Engineer: A helical surface that mixes greasy side chains with charged and amide groups poses a problem: how does a binder cover the former without leaving the latter short of partners? Here the target is the TipAS antibiotic-recognition domain protein from Terricaulis silvestris, and the binder is a nanobody.

Target: MSGGQARLMALVEKNYTAEQRQKMQQLPRQEELRINAGWDSLFEDIAKLGPDPDTRSAKAQELGKRAHALLKDFSQGDAGIFTSAVAMNRDIARDPDLARLRGQEYWPFIDKVLTDLKLIDRA

Starting nanobody: QVQLQESGGGLVQAGGSLRLSCAASGNIDSNNSMGWYRQAPGKEREFVASITWDGSTEYADSVKGRFTISRDNAKNTVYLQMNSLKPEDTAVYYCAVLNEDLAFPGPLLFYWGQGTQVTVSS

This is the structural model for those sequences.
């Protein structure tokens, strides 16, 4: 990941306020681990849909709602942090050097499903 | 929770040297990246240097050749050797940790220290 931390930090400063970053540091370790395990399980289930999955299917909507819950848990219920987290993931997905991060390949699917469900704003 | 404690800051004459240390405690994944950032009064925080668990490093152009980042994985401690210090290096220096095993597209978590003051007099 050489070179990646500086670019990730620049995106963090772009997308999160100082107050939001301070609150994010308060996330308990057990909750962090649970959220990360949830994302891993979700990625496995998205992968089972195969290439070019139908974002409108009942299964896609179920997976999208799981992603939404994980984002809400990460944000600790703070709507601003939630919005910032969505923006952060969109920026990472568009960055050719950061696109190799684990799970990044699934963000376009998640983004489309959540947008279609009106759980996040269009990009 | 992850806690970061910086030390080694202080007042030094231009041309001098300082060595910063940052010990991380708490439940830290073994696959982490550590780094140093700085913020001068009235300016935005800027990247200084980073080092991955496997030893890959990155430096801001303004410090290349003068600063060296290193780490001791057994102690979860990162160091910044600062040589040939200039007045423009005056800032609060912050340690940061990024757990690289955190799921993505989930949010990335940086953990920050409270900072240590470095003052370089002319």

Analyst: The structures and binding effects are all computed, so treat them as plausible estimates rather than measurements. Numbering runs sequentially along each chain, without an antibody scheme.

Engineer: The binder's Met34, in CDR1, grazes target Gln5, while Pro105, in CDR3, rests against target Trp39, Phe43 and Gly103. Is Met34Gly/Pro105Leu favourable or unfavourable for binding?

Analyst: Favourable, by prediction, so it becomes the working design. Gly34 still grazes Gln5, and Leu105 meets target Phe74. The pose shifts, bringing binder Ala103 against Phe43 and binder Phe104 against Trp39, while CDR1 loses a salt bridge to target Arg29. Better seating on these aromatics may explain the gain, though neither mutation can be credited alone.

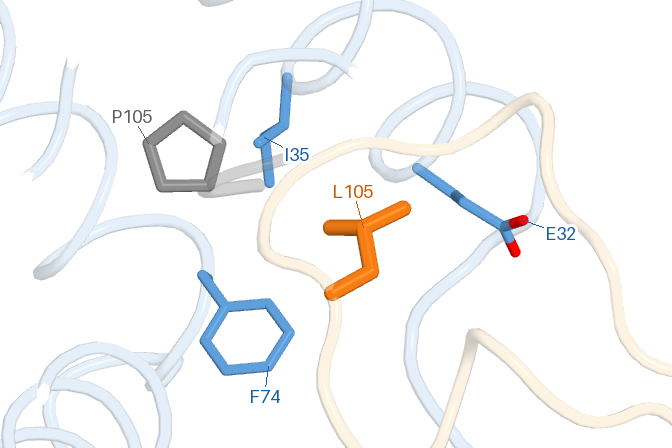
Pro105Leu near target Glu32, Ile35 and Phe74, with the old binder laid onto the new pose, the old side chain gray, the new orange and target residues blue. Dashes in these pictures mark polar contacts in a single prediction; some don't hold up in repeat predictions, and the text doesn't count them.

Engineer: In CDR3, Leu102 touches target Glu32 and Asn36, and Phe104 sits among target residues including Trp39, Phe43 and Trp107. Does Leu102Phe/Phe104Tyr reduce affinity?

Analyst: No, predicted affinity stays about level, and the working design is unchanged. Both new rings contact Trp39 and Phe43, and Tyr104 hydrogen-bonds to the backbone of target Gly103. Lost hydrogen bonds from the binder's backbone to Asn36 may offset that.

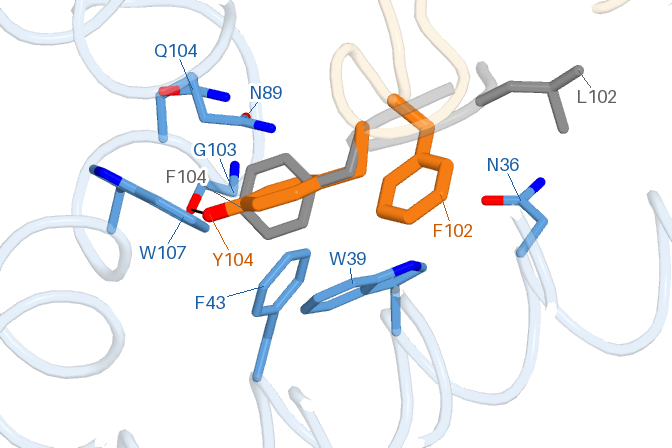
Leu102Phe/Phe104Tyr with target Asn36, Trp39, Phe43 and Gly103.

Engineer: Gly34 lightly touches target Gln5, and CDR3's Pro107 nestles against target Val12, Tyr16, Arg21 and Met24. Is binding worse or better with Gly34Met/Pro107Ala?

Analyst: Worse, as modelled. The pose moves, restoring CDR1's contacts with target Arg29, and Ala107 touches target Tyr16 and Phe74. Losing the proline's broad contact could be the cost, as could the methionine's return.

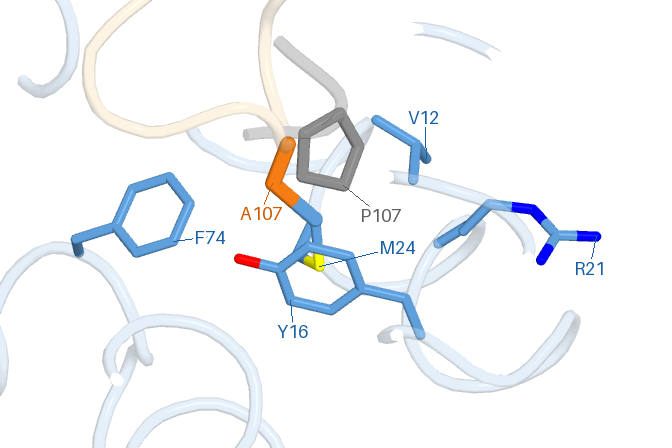
Pro107Ala with target Val12, Tyr16, Arg21, Met24 and Phe74.

Engineer: Ser33 in CDR1 hydrogen-bonds to target Gln5, and Tyr111 in CDR3 skims target Arg29 and Glu32. Is the Ser33Glu/Tyr111Thr variant going to bind worse?

Analyst: No, it is predicted to bind far better, and it is carried forward. Glu33 keeps a backbone hydrogen bond to Gln5 and lies against target Gly3, while Thr111 has no lasting contact. Binder Asp101 gains a salt bridge to target Arg102, though hydrogen bonds to target Asn36 disappear. The charge pair may help, but the contacts hardly explain so large a gain.

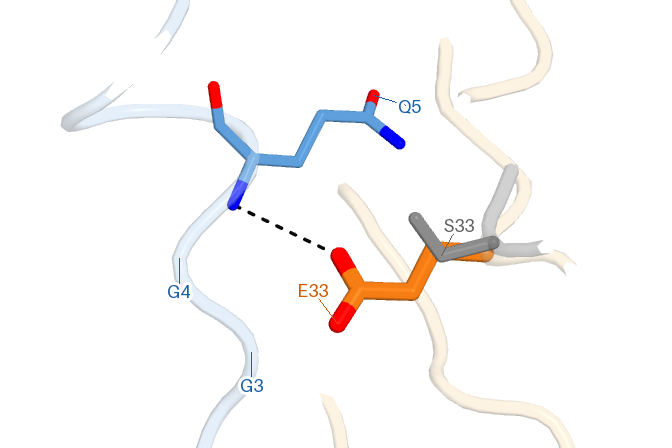
Ser33Glu beside target Gly3, Gly4 and Gln5.

Engineer: CDR1's Gly35 just reaches target Gln5, and CDR2's Asp54 has no steady contact. True or false: Gly35Met/Asp54Asn strengthens binding.

Analyst: False; predicted binding gets far weaker. No reliable pose emerges, so new contacts are unknown. One guess is that position 35 lacks room for a long side chain.

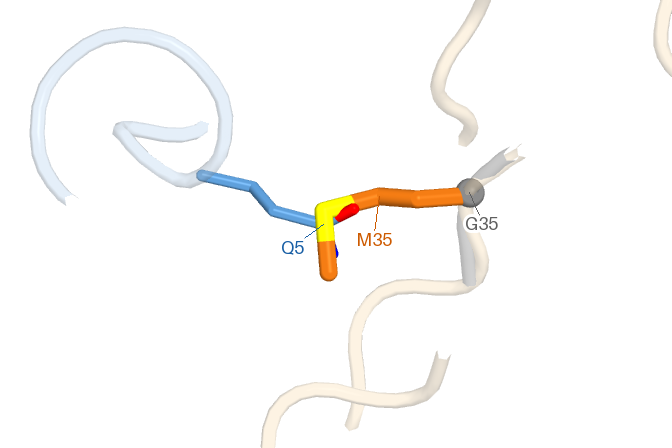
Gly35Met near target Gln5, with the variant laid onto the earlier design's pose.

Engineer: Binder Glu33 contacts target Gly3 and Gln5, and Asp101 in CDR3 holds target Arg102 by a salt bridge and a backbone hydrogen bond. Is Glu33Tyr/Asp101Gln favourable or unfavourable?

Analyst: Unfavourable, in the prediction. Tyr33 leans on Gln5, which loses its hydrogen bond from binder Tyr37. Gln101 retains a backbone hydrogen bond but, being neutral, cannot form the salt bridge. Either polar loss could matter.

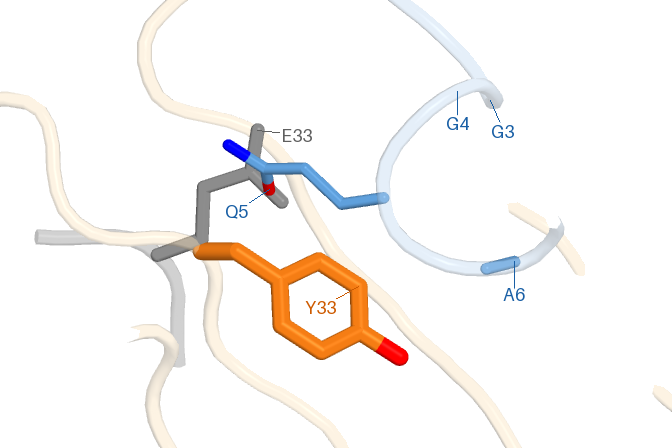
Glu33Tyr with target Gly3, Gly4, Gln5 and Ala6.

Engineer: Binder Phe104 lies against the target's Trp39, Phe43 and Trp107, among others, and Gly106 in the same loop brushes target Val12, Tyr16, Phe74 and Met88. Does Phe104Gln/Gly106Ile reduce affinity?

Analyst: Yes, computed affinity falls sharply, and the binder cannot be placed with confidence. A polar amide probably suits that aromatic cluster poorly, and branched isoleucine may crowd the loop.

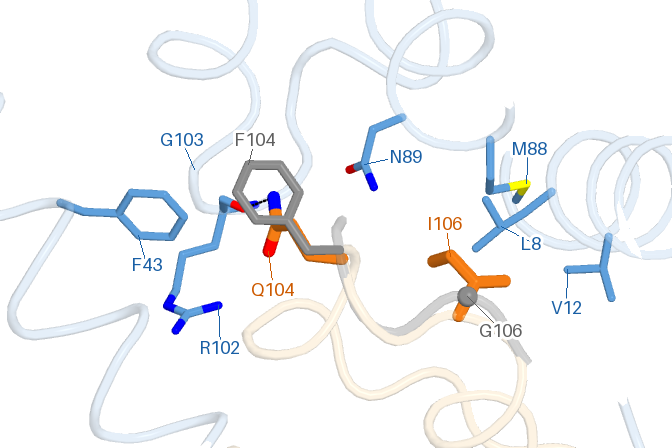
Phe104Gln/Gly106Ile with target Val12, Phe43, Met88 and Asn89.

Engineer: Phe104 has those same partners, and Phe110, also in CDR3, covers target Gln5, Leu8 and Met9. Is binding worse or better with Phe104Leu/Phe110Asn?

Analyst: Far worse, by prediction, again without a trustworthy pose. Leucine is greasy but smaller, and asparagine is polar. Losing two flat nonpolar faces is a plausible cause, though their shares cannot be separated.

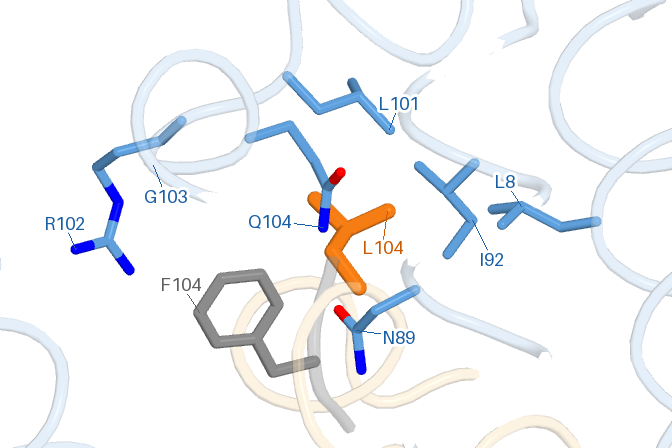
Phe104Leu with target Leu8, Asn89, Ile92 and Leu101.

Engineer: Binder Asp54 makes no steady contact, whereas Leu108 in CDR3 presses on target Met24 and Glu32. Is the Asp54Trp/Leu108Ser variant going to bind worse?

Analyst: Yes, it is expected to bind much worse. Trp54 finds no stable partner, and Ser108 only grazes target Glu32 and Phe74. Small, polar serine probably cannot replace leucine's packing against the methionine.

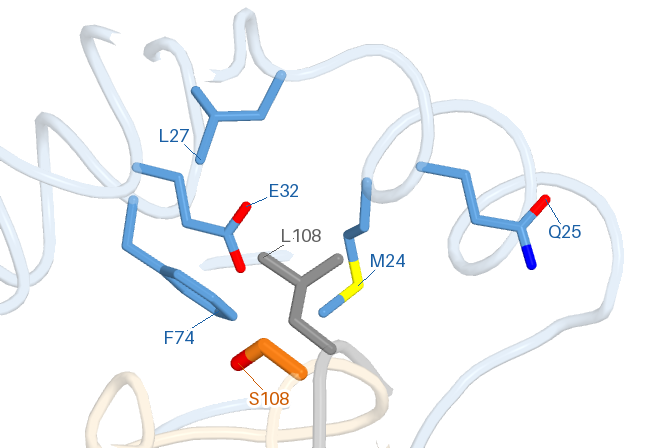
Leu108Ser with target Met24, Leu27, Glu32 and Phe74.

Engineer: Binder Leu102 now touches target Asn36, Trp39, Phe43 and Arg102, and binder Pro107 still meets target Val12, Tyr16, Arg21 and Met24. True or false: Leu102Ala/Pro107Ala strengthens binding.

Analyst: False; modelled binding is far weaker, and the pose is uncertain. The alanines offer less nonpolar surface to both patches, and removing proline may also loosen the loop.

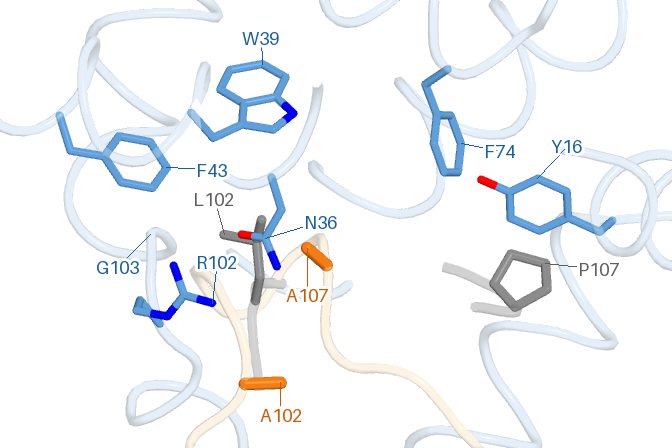
Leu102Ala/Pro107Ala laid onto the earlier design's pose, with target Tyr16, Asn36, Trp39 and Phe43.

Engineer: Take Pro107 again, on that same patch, along with CDR2's Thr57, which skims target Ser2. Is Thr57Ser/Pro107Tyr favourable or unfavourable?

Analyst: Strongly unfavourable, as computed, with no dependable pose to inspect. Variants with either a smaller or a larger residue at 107 lose ground, suggesting that proline's compact, rigid ring matters, although each carries a second mutation.

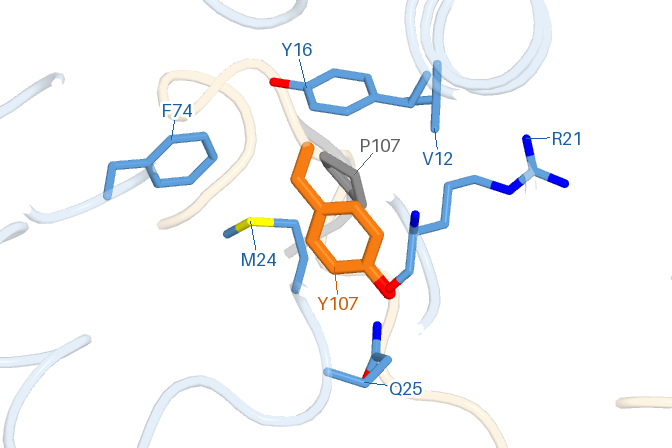
Pro107Tyr laid onto the earlier design's pose, with target Val12, Tyr16, Arg21 and Met24.

Engineer: Leu98 and Leu109, both in CDR3, each touch target Leu8. Does Leu98Tyr/Leu109Ala reduce affinity?

Analyst: No, it raises predicted affinity, and this becomes the working design. Tyr98 spans target Gln5 and Leu8, while Ala109 scarcely reaches Leu8. Binder Glu33 now hydrogen-bonds to Gln5 through its side chain instead of its backbone, and binder Gly34 adds a backbone bond. Alanine may make room for the ring, and the closer fit around Gln5 seems to outweigh losing the salt bridge to target Arg102.

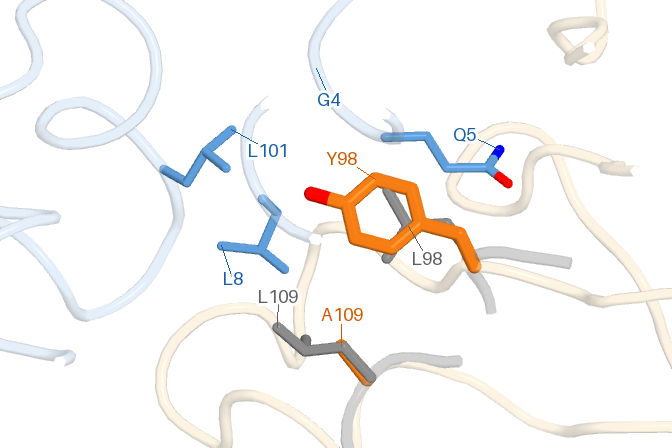
Leu98Tyr/Leu109Ala with target Gly4, Gln5, Leu8 and Leu101.

Engineer: Ser50 in CDR2 grazes target Gln5, and binder Gly106 lightly touches target Val12 and Met88. Is binding worse or better with Ser50Met/Gly106Thr?

Analyst: Much worse, in the prediction. Met50 still only grazes Gln5, and Thr106 makes a backbone hydrogen bond to target Tyr16. The pose shifts, and binder Glu33 and Gly34 lose their bonds to Gln5. Added bulk at either position may push the binder out of register.

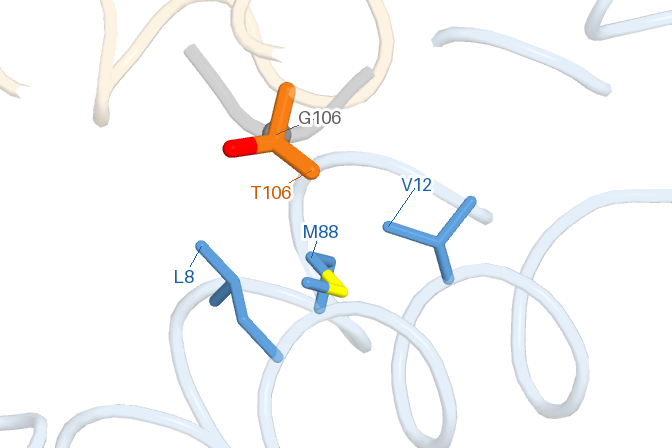
Gly106Thr with target Leu8, Val12 and Met88.

Engineer: Binder Gly35 sits at the edge of target Gln5, and Glu58 in CDR2 hydrogen-bonds to the backbone of target Gly3. Is the Gly35Arg/Glu58Pro variant going to bind worse?

Analyst: Yes, far worse, as modelled. Arg35 touches and hydrogen-bonds to Gln5, but binder Glu33, Gly34 and Tyr37 all lose their bonds to it, and Pro58 makes no steady contact. One new bond apparently cannot repay a disrupted network.

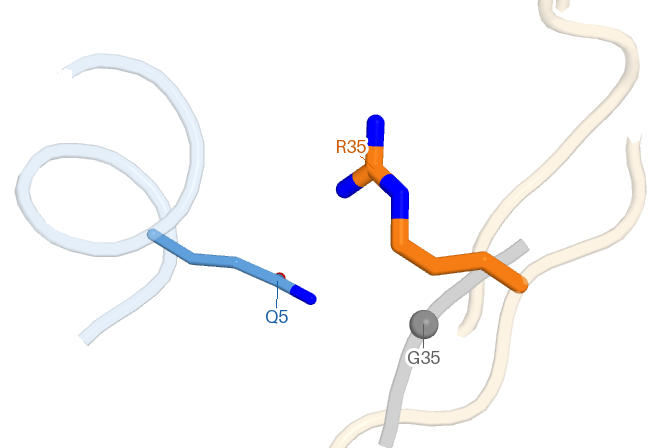
Gly35Arg beside target Gln5.

Engineer: Binder Phe104 rests on target Trp39 and Phe43, and binder Phe110 on target Gln5, Leu8 and Met9. True or false: Phe104Ser/Phe110Tyr strengthens binding.

Analyst: False; predicted binding weakens greatly. Tyr110 keeps its packing and adds hydrogen bonds to the backbone of Gln5 and Met9, but Ser104 merely brushes target Trp39, Asn89 and Gln104. The missing ring at binder position 104 is the likelier cause, though it is not isolated.

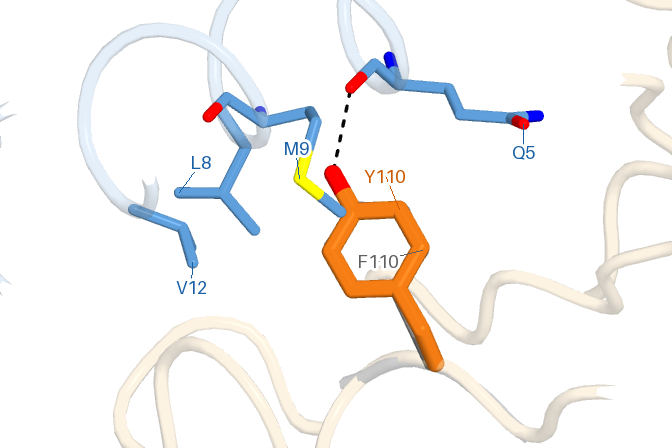
Phe110Tyr with target Gln5, Leu8, Met9 and Val12.

Engineer: Which design comes out best overall?

Analyst: The one carrying Ser33Glu/Met34Gly/Leu98Tyr/Pro105Leu/Leu109Ala/Tyr111Thr. It is predicted to bind far better than the starting nanobody, with a confidently modelled interface.

Final nanobody: QVQLQESGGGLVQAGGSLRLSCAASGNIDSNNEGGWYRQAPGKEREFVASITWDGSTEYADSVKGRFTISRDNAKNTVYLQMNSLKPEDTAVYYCAVYNEDLAFLGPLAFTWGQGTQVTVSS

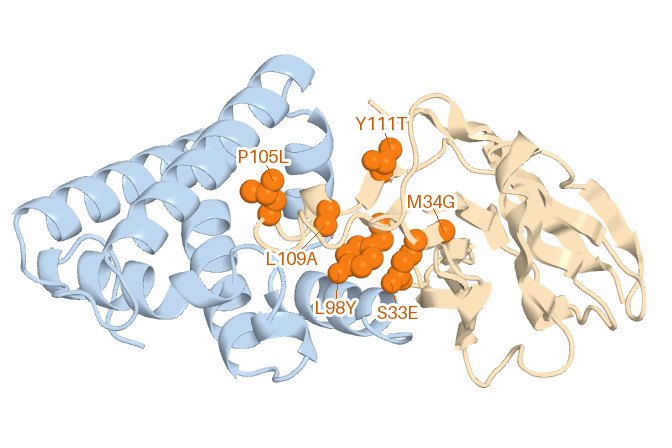
The whole final complex, with the target pale blue, the binder pale orange and side chains that differ from the start as orange spheres.

Engineer: What does this target want from a binder?

Analyst: The predictions favour a largely nonpolar CDR3 face. That means an aromatic ring at 104 against target Trp39 and Phe43, leucine at 105 by target Phe74, proline at 107 against target Val12 and Tyr16, and leucine at 108 against target Met24. Aromatics at 98 and 110 cover target Gln5 and Leu8. They also favour hydrogen bonds to Gln5 from binder Glu33, the Gly34 backbone and framework Tyr37, with binder Glu58 holding the backbone of target Gly3.

Because the mutations come in pairs, each positional preference is an inference. With that caution, the predictions argue against enlarging the binder's glycines at 35 and 106, putting small or polar residues at 104 or 108, replacing Pro107, or gaining one hydrogen bond at the expense of the network around target Gln5.